A surface that mixes exposed hydrocarbon, charged side chains and open backbone asks a binder to cover the first without leaving the others short of polar partners. The site on this bacterial polymerase beta nucleotidyltransferase domain-containing protein posed that problem across several helices and loops. The binder was an antibody Fv, with its heavy chain (HC) and light chain (LC) each numbered sequentially. All structures and binding outcomes described here were computed rather than measured.

Target sequence: MKKDYIKYWKEHQQRLKREGAVLSEMAMGDAKKIAHFLRENYRCGDVYLIGSLLDRERFSASSDIDLVVKGLPKQKYFSMLAEIRDITQFSVDVIPYEDANKLMREVVEKEGICLCVARRQVRITGQ

Starting design: VH: EVQLVQSGAEVKKPGASVKVSCKASGYFFLGFRMHWVRQAPGQGLEWIGGINTLSGPPFYRRKFQGRVTMTADTSTSTVYMELSSLRSEDTAVYYCARLDTDRGNGLDYWGQGTLVTVSS VL: DVQVTQSPSSLSASVGDRVTITCRSSQSLRYFPGIYRLSWYLHKPGKAPQLLIYEASNRFSGVPDRFSGSGSGTDFTLTISSLQPEDFATYYCQQSRRSPLTFGQGTKVEIK

Modelled complex:
Amino acid sequence: MKKDYIKYWKEHQQRLKREGAVLSEMAMGDAKKIAHFLRENYRCGDVYLIGSLLDRERFSASSDIDLVVKGLPKQKYFSMLAEIRDITQFSVDVIPYEDANKLMREVVEKEGICLCVARRQVRITGQ
Amino acid sequence: EVQLVQSGAEVKKPGASVKVSCKASGYFFLGFRMHWVRQAPGQGLEWIGGINTLSGPPFYRRKFQGRVTMTADTSTSTVYMELSSLRSEDTAVYYCARLDTDRGNGLDYWGQGTLVTVSS
Amino acid sequence: DVQVTQSPSSLSASVGDRVTITCRSSQSLRYFPGIYRLSWYLHKPGKAPQLLIYEASNRFSGVPDRFSGSGSGTDFTLTISSLQPEDFATYYCQQSRRSPLTFGQGTKVEIK
Repeated sequence: MKKDYIKYWKEHQQRLKREGAVLSEMAMGDAKKIAHFLRENYRCGDVYLIGSLLDRERFSASSDIDLVVKGLPKQKYFSMLAEIRDITQFSVDVIPYEDANKLMREVVEKEGICLCVARRQVRITGQ
Repeated sequence: EVQLVQSGAEVKKPGASVKVSCKASGYFFLGFRMHWVRQAPGQGLEWIGGINTLSGPPFYRRKFQGRVTMTADTSTSTVYMELSSLRSEDTAVYYCARLDTDRGNGLDYWGQGTLVTVSS
Repeated sequence: DVQVTQSPSSLSASVGDRVTITCRSSQSLRYFPGIYRLSWYLHKPGKAPQLLIYEASNRFSGVPDRFSGSGSGTDFTLTISSLQPEDFATYYCQQSRRSPLTFGQGTKVEIK
């Protein structure tokens, strides 16, 4: 009885970790689609990924996609969020870079991943 | 193989409620939304709403707002649709369908349908 | 709400005929350049609807080559190049660019 309960709990936790790995891959793919969509339809600049998706081992069903976006037209913010929610099942938090305080900007520069397919990011560093 | 299996036909009186289940298998349940579409006799397809299986709120067509509730049970990979205050015009076949965001939000796999008959 | 209107509402055809059904949207369904949120379904009595075409022109898995979709913006077409006995059904277009998702009224393809 107690051994069966402990075994069930351990198997349940292992299932959650496997699901988390699949979810993190899906969320990363969705984040890249969102970045592309924003550049094409909102003419924004660089899009940075931050937050829990950077630590894929801890990513779960309740985790958010956290994005910091340069050059986002603020008057279209809510329309943009509505369209993004059609791209992904994950909750998405979009922060305009221009509204970020110094601490957030340091986090973006130090830990953020640019989801830009911008040729500048890849080619410049490769020279 | 992707399968959506719905609960059986229901006969209800006006004013009652009905709860239809849709059990999904053959794919990663949390990766897709589940939507509901109905067809009344002699009518076309009518979208009712959908649910985000991760944790988001349901989306309902305005005409059903206040009468419909959609829920998901991730432990059983099952989505439910409950329609209350039934009227004779709610007589229809109700379908669950999986929405694939990678295919332009197309409804790619459908349940077999559940006939709900509302008669006095 | 985005309205989609099909034409014709019904048609009679013979096996081997080329069939064309049109769908017109009240708003552009463009999502990306060249990508439109318009789907086509086949529905037979007593069976679930089946996805035929997604994003205006992409055949869903297992859909025969005789089915093709085309169009852009607000005007879309489903073509069946050579009608087969199993193709007698009602066809629906559906937009998914804006909530609520909306279906056309259907086009019933009947045997002549």

In the starting model, HC Phe28 lay against target Glu19, Val22, Leu23 and Met26, while HC Leu30, Arg33, Asn52, Thr53 and Leu54 surrounded target Gln89. LC Tyr31 and Phe32 covered the region around target Phe37. Salt bridges joined HC Arg33 to target Asp86, HC Asp102 to target Lys33, and LC Arg97 and Arg98 to target Glu83.

The first replacement, LC Tyr31 to Phe, was predicted to give a better binder. The ring stayed against target Phe37 and Ile87, and backbone hydrogen bonds appeared from LC Phe31 to target Asn41 and from HC Thr101 to target Lys33. This nonpolar patch probably suited a ring with no hydroxyl to desolvate. The variant became the working design.

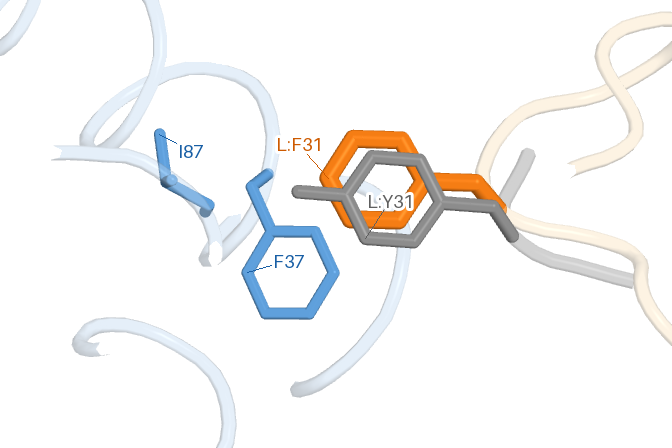
LC Tyr31 to Phe beside target Phe37 and Ile87, with the old side chain gray, the new one orange and target residues blue. These views use one predicted model apiece and draw its polar contacts as dashes; a bond that most other predictions lack is treated as absent in the text.

Under HC Phe32 to Tyr, predicted affinity did not move appreciably. Either ring only grazed target Gln89, and the hydroxyl found no partner on the target. The replacement was not kept.

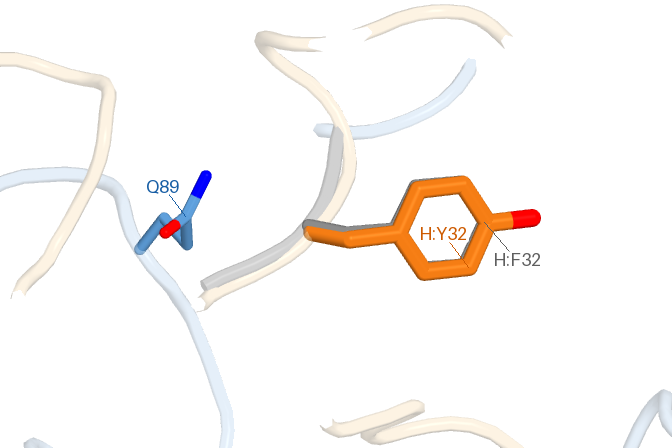
HC Phe32 to Tyr beside target Gln89.

In the presence of HC Phe32 to Thr and HC Thr53 to Val, modelled binding appeared greatly diminished. The complex could not be placed reliably, so no new contacts could be read. Valine lacked the hydroxyl with which HC Thr53 had bonded to target Gln89, and the lost ring may have supported its own loop, but the two effects could not be separated. Both replacements were dropped.

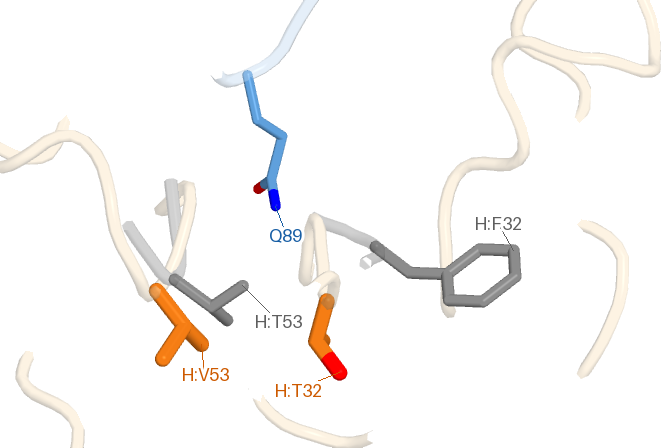
HC Thr53 to Val and HC Phe32 to Thr near target Gln89, with the variant laid onto the earlier design's pose.

With the working design as the baseline, HC Ser55 to Arg and LC Phe32 to Leu raised predicted affinity. Where serine had made no lasting contact, arginine formed a salt bridge with target Asp64, rested on Ser62, and hydrogen-bonded to Ser91 and the backbone of Ala61 and Ser62. The leucine kept the ring's contacts with target His36 and Glu40, though not Phe37 in this model. Longer polar reach, a better nonpolar fit or both may have helped, and the pair was carried forward.

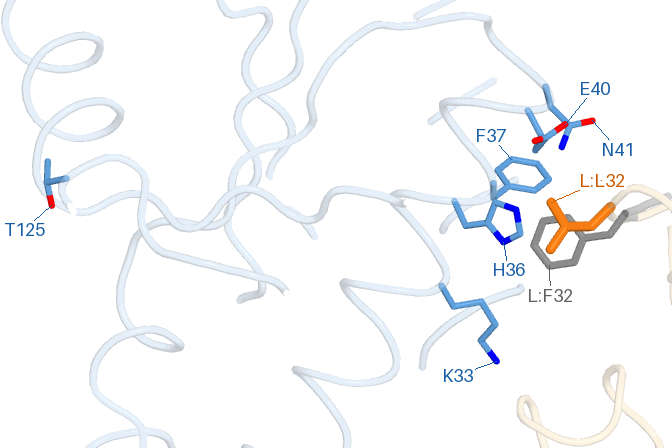
LC Phe32 to Leu among target Lys33, His36, Phe37, Glu40 and Asn41.

The LC Arg37 to Leu variant looked, by prediction, like neither a better nor a worse binder. Arginine had only brushed target Asp86 and Ile87, and leucine made no lasting contact. A hydrogen bond from HC Asn105 to the backbone of target Asp86 was lost without evident cost. The working design stood.

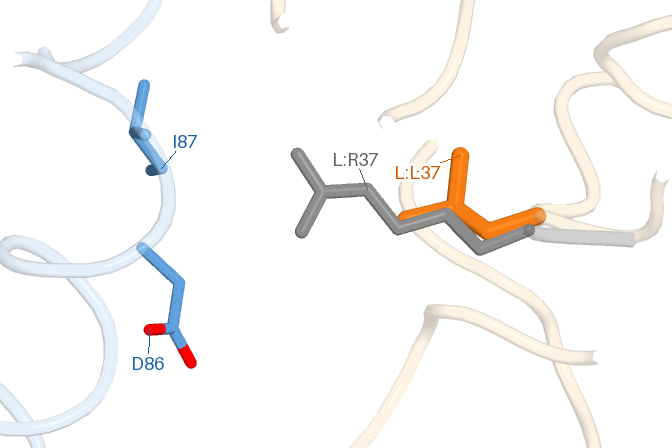
LC Arg37 to Leu near target Asp86 and Ile87.

HC Thr101 to Leu with HC Asp102 to Asn gave a better predicted binder. Leucine preserved the backbone hydrogen bond to target Lys33 and extended the packing from Ile87 to Thr88. Asparagine exchanged the salt bridge with target Lys33 for a hydrogen bond, but removed a negative charge close to target Asp30. Elsewhere, LC Arg37 bonded to the backbone of target Asp86, and the bonds around target Gln89 rearranged. Added burial and reduced repulsion were both plausible causes, and both replacements entered the working design.

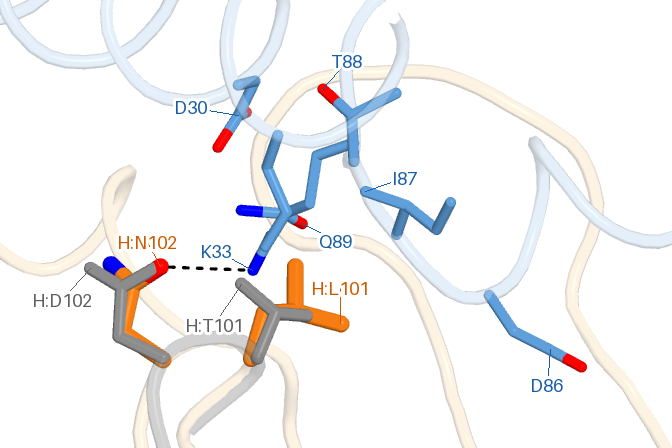
HC Thr101 to Leu and HC Asp102 to Asn near target Asp30, Lys33, Ile87 and Thr88.

Under LC Arg30 to Thr, computed affinity stayed about level. The hydrogen bond to target Asn41 disappeared and nothing took its place, which suggested that it had contributed little. Arginine was retained.

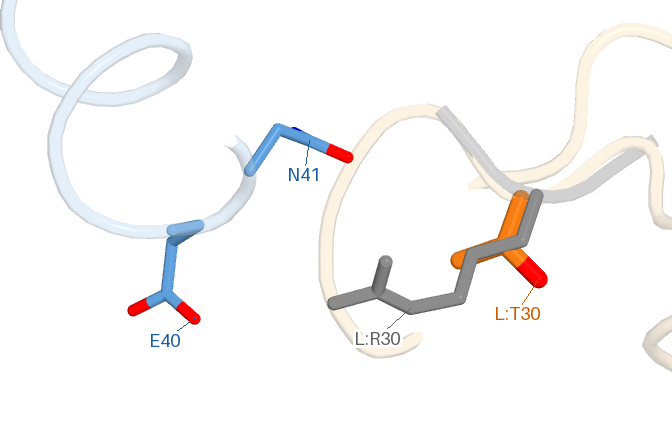
LC Arg30 to Thr beside target Glu40 and Asn41.

In the presence of HC Gly31 to Met and LC Leu32 to Gln, predicted binding appeared diminished. Methionine lay against target Met26, Gln89 and Phe90, where glycine had made scant contact, but HC Phe28 lost its hold on Met26. LC Leu32 had by now covered target His36, Phe37 and Glu40, whereas glutamine met only Phe37. Crowding by methionine or the polarity of glutamine could have been responsible, and neither was kept.

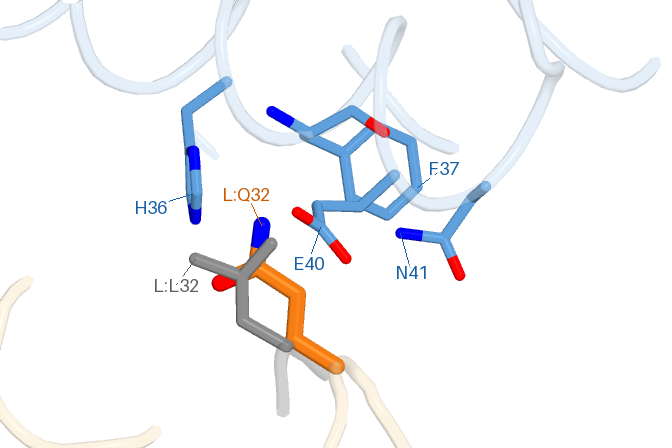
LC Leu32 to Gln among target His36, Phe37, Glu40 and Asn41.

Relative to the working design, LC Arg30 to Asn and LC Leu32 to Phe lowered predicted affinity. Asparagine gave up the bond to target Asn41, and the ring packed on target Lys33, His36 and Phe37 while leaving Glu40. Because threonine had lost the same bond harmlessly, suspicion fell on the ring, although it was not tested alone. The pair was set aside.

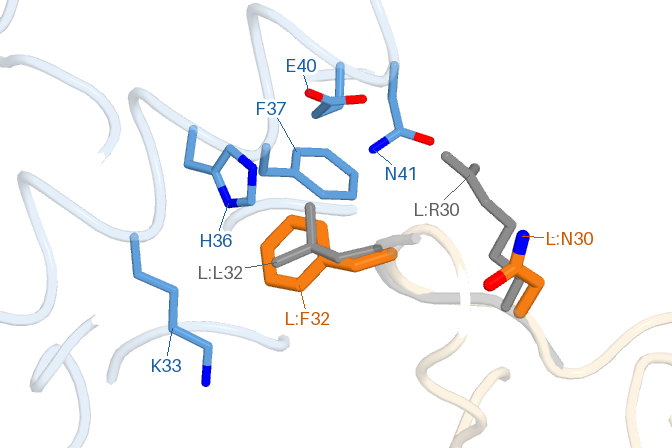
LC Leu32 to Phe and LC Arg30 to Asn near target Lys33, His36, Phe37, Glu40 and Asn41.

The HC Pro58 to Glu variant looked equivalent to the working design in predicted binding. Neither residue engaged the target steadily, and a backbone hydrogen bond involving target Gln89 was lost at HC Leu54 while another appeared at HC Asn52. Proline stayed.

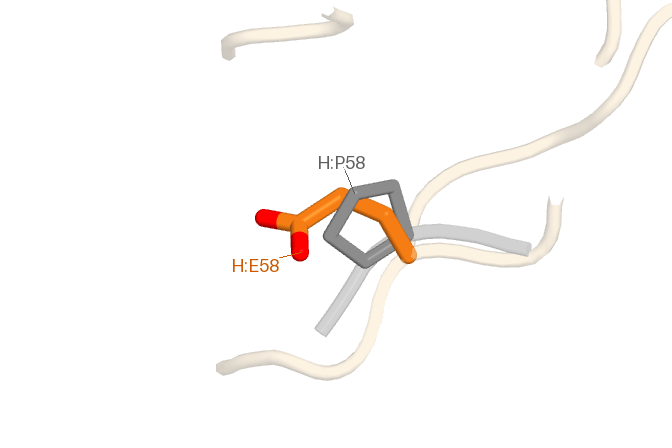
HC Pro58 to Glu, with no target residue close enough to be drawn.

HC Gly31 to Ile with HC Leu54 to Phe was predicted to make a worse binder. Phenylalanine covered target Ala61, Gln89 and Phe90 as leucine had, but without the backbone bond to Gln89. Isoleucine reached target Met26, and HC Phe28 again lost that contact. The repetition hinted that bulk at HC position 31 competed with Phe28, though both cases involved a second replacement. The working design was unchanged.

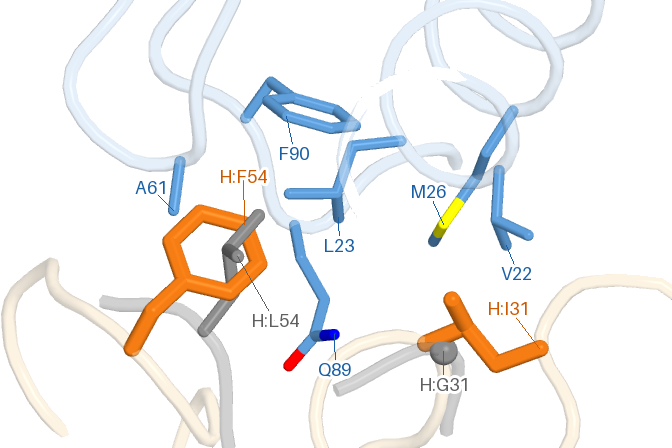
HC Leu54 to Phe and HC Gly31 to Ile near target Met26, Ala61, Gln89 and Phe90.

Under HC Leu101 to Tyr and LC Arg97 to His, expected affinity held about steady. Tyrosine kept leucine's contacts, spread onto target Asp86 and Gln89, and hydrogen-bonded to the latter. Histidine forfeited the salt bridge to target Glu83 and only skimmed Asp86. A gain may have offset a loss, or both may have been unimportant. Neither was adopted.

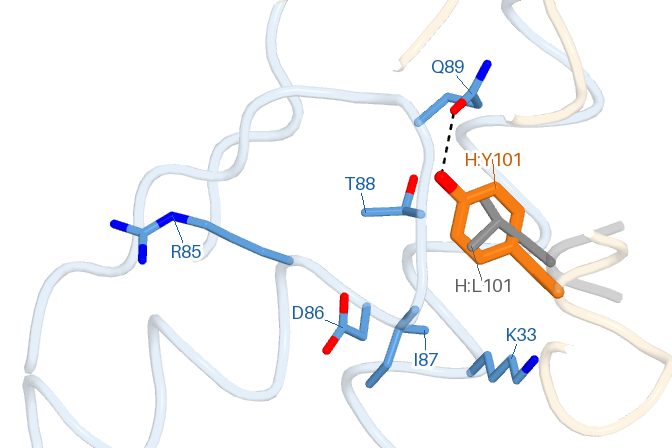
HC Leu101 to Tyr among target Lys33, Asp86, Ile87, Thr88 and Gln89.

With HC Phe32 to Tyr and LC Phe31 to Leu present, modelled binding appeared diminished. The tyrosine again scarcely met target Gln89, and its earlier neutrality pointed to the leucine as the likely cause. LC Phe31 had spanned target Lys33, Phe37 and Ile87, whereas leucine packed only on Phe37, keeping the backbone bond to Asn41. HC Leu101 also lost its contacts with target Lys33 and Ile87. Both phenylalanines were retained.

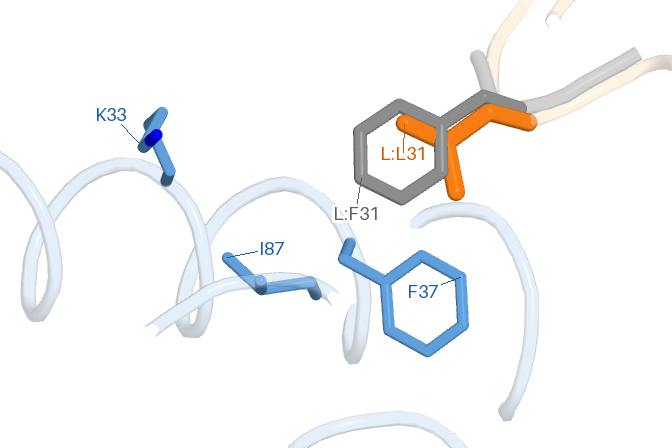
LC Phe31 to Leu beside target Lys33, Phe37 and Ile87.

Against the working design, HC Leu54 to Ile kept predicted affinity at baseline. The isomer covered the same target residues, Ala61, Gln89 and Phe90, and the loss of the backbone bond to Gln89 carried no apparent penalty. Leucine remained.

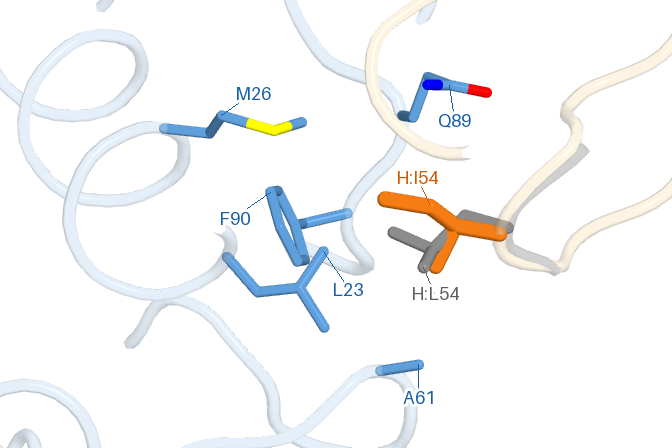
HC Leu54 to Ile near target Ala61, Gln89 and Phe90.

The variant with HC Gly31 to Ala and HC Arg55 to Lys looked neither stronger nor weaker in predicted binding. Alanine touched target Met26 without displacing HC Phe28. Arginine at this stage only rested on target Ser62, while lysine added a bond to that residue's backbone and a salt bridge to target Asp64. The contacts did not explain why these additions brought no gain, and the pair was not kept.

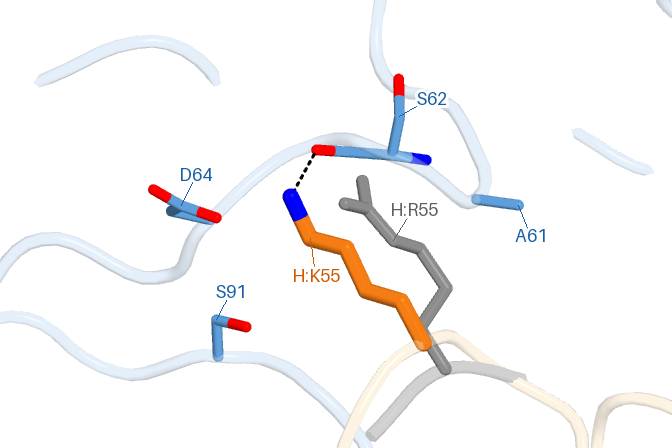
HC Arg55 to Lys among target Ala61, Ser62, Asp64 and Ser91.

LC Phe31 to Asn with LC Arg37 to Val yielded a worse predicted binder. Neither new residue held on to the target, so the packing on target Lys33, Phe37 and Ile87 vanished, along with the bonds to Asn41 and the Asp86 backbone. Loss of the ring was a likely cause, although the arginine, dispensable before it bonded to Asp86, may also have mattered. Both replacements were discarded.

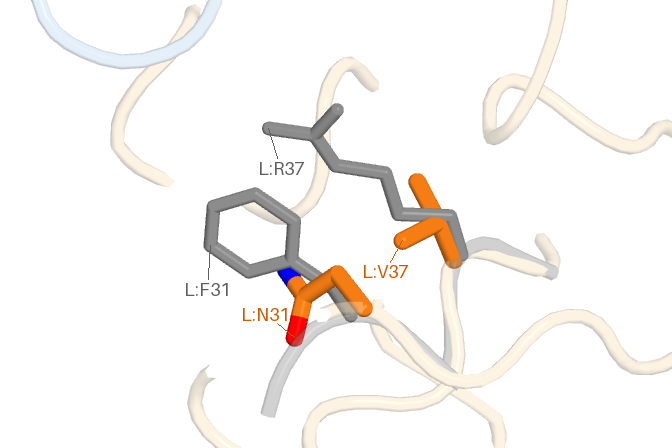
LC Phe31 to Asn and LC Arg37 to Val, with the old binder laid onto the new pose and no target residue close enough to be drawn.

The best design of the series therefore carried LC Tyr31 to Phe, LC Phe32 to Leu, HC Ser55 to Arg, HC Thr101 to Leu and HC Asp102 to Asn. It was predicted to bind far better than the starting design, through a confidently modelled interface.

Final design: VH: EVQLVQSGAEVKKPGASVKVSCKASGYFFLGFRMHWVRQAPGQGLEWIGGINTLRGPPFYRRKFQGRVTMTADTSTSTVYMELSSLRSEDTAVYYCARLDLNRGNGLDYWGQGTLVTVSS VL: DVQVTQSPSSLSASVGDRVTITCRSSQSLRFLPGIYRLSWYLHKPGKAPQLLIYEASNRFSGVPDRFSGSGSGTDFTLTISSLQPEDFATYYCQQSRRSPLTFGQGTKVEIK

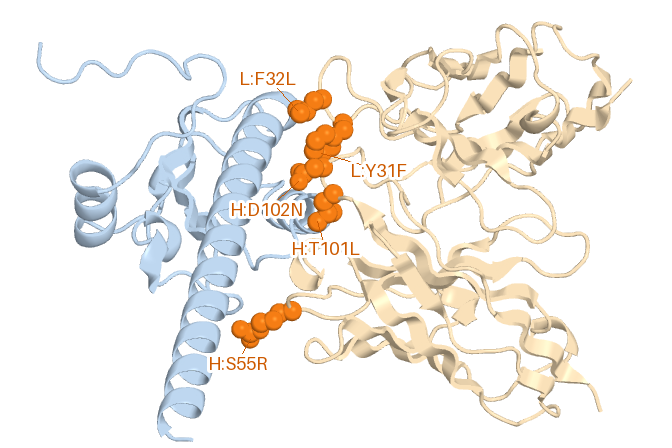
The whole final complex, with the target pale blue, the binder pale orange and the side chains that differ from the start as orange spheres.

Taken together, the predictions favored nonpolar cover over target Phe37, Ile87 and their neighbors. The clearest preference was for Phe at LC position 31, while paired replacements supported Leu at LC position 32 and HC position 101. HC Phe28 lay on the helix bearing target Met26, and HC Leu30, Arg33, Asn52 and Thr53 held target Gln89, with Leu or Ile serving equally at HC position 54. Among polar groups, the favored designs had a neutral amide at HC position 102 near target Asp30 and Lys33, a long basic side chain at HC position 55, and LC Arg97 and Arg98 facing target Glu83, though none of these was tested alone.

The predictions disfavored designs with a nonaromatic residue at LC position 31, Gln or Phe at LC position 32, or a bulky residue at HC position 31, and above all the joint loss of the HC Phe32 ring and the HC Thr53 hydroxyl. Single replacements at LC positions 30 and 37 and HC position 58 made little predicted difference.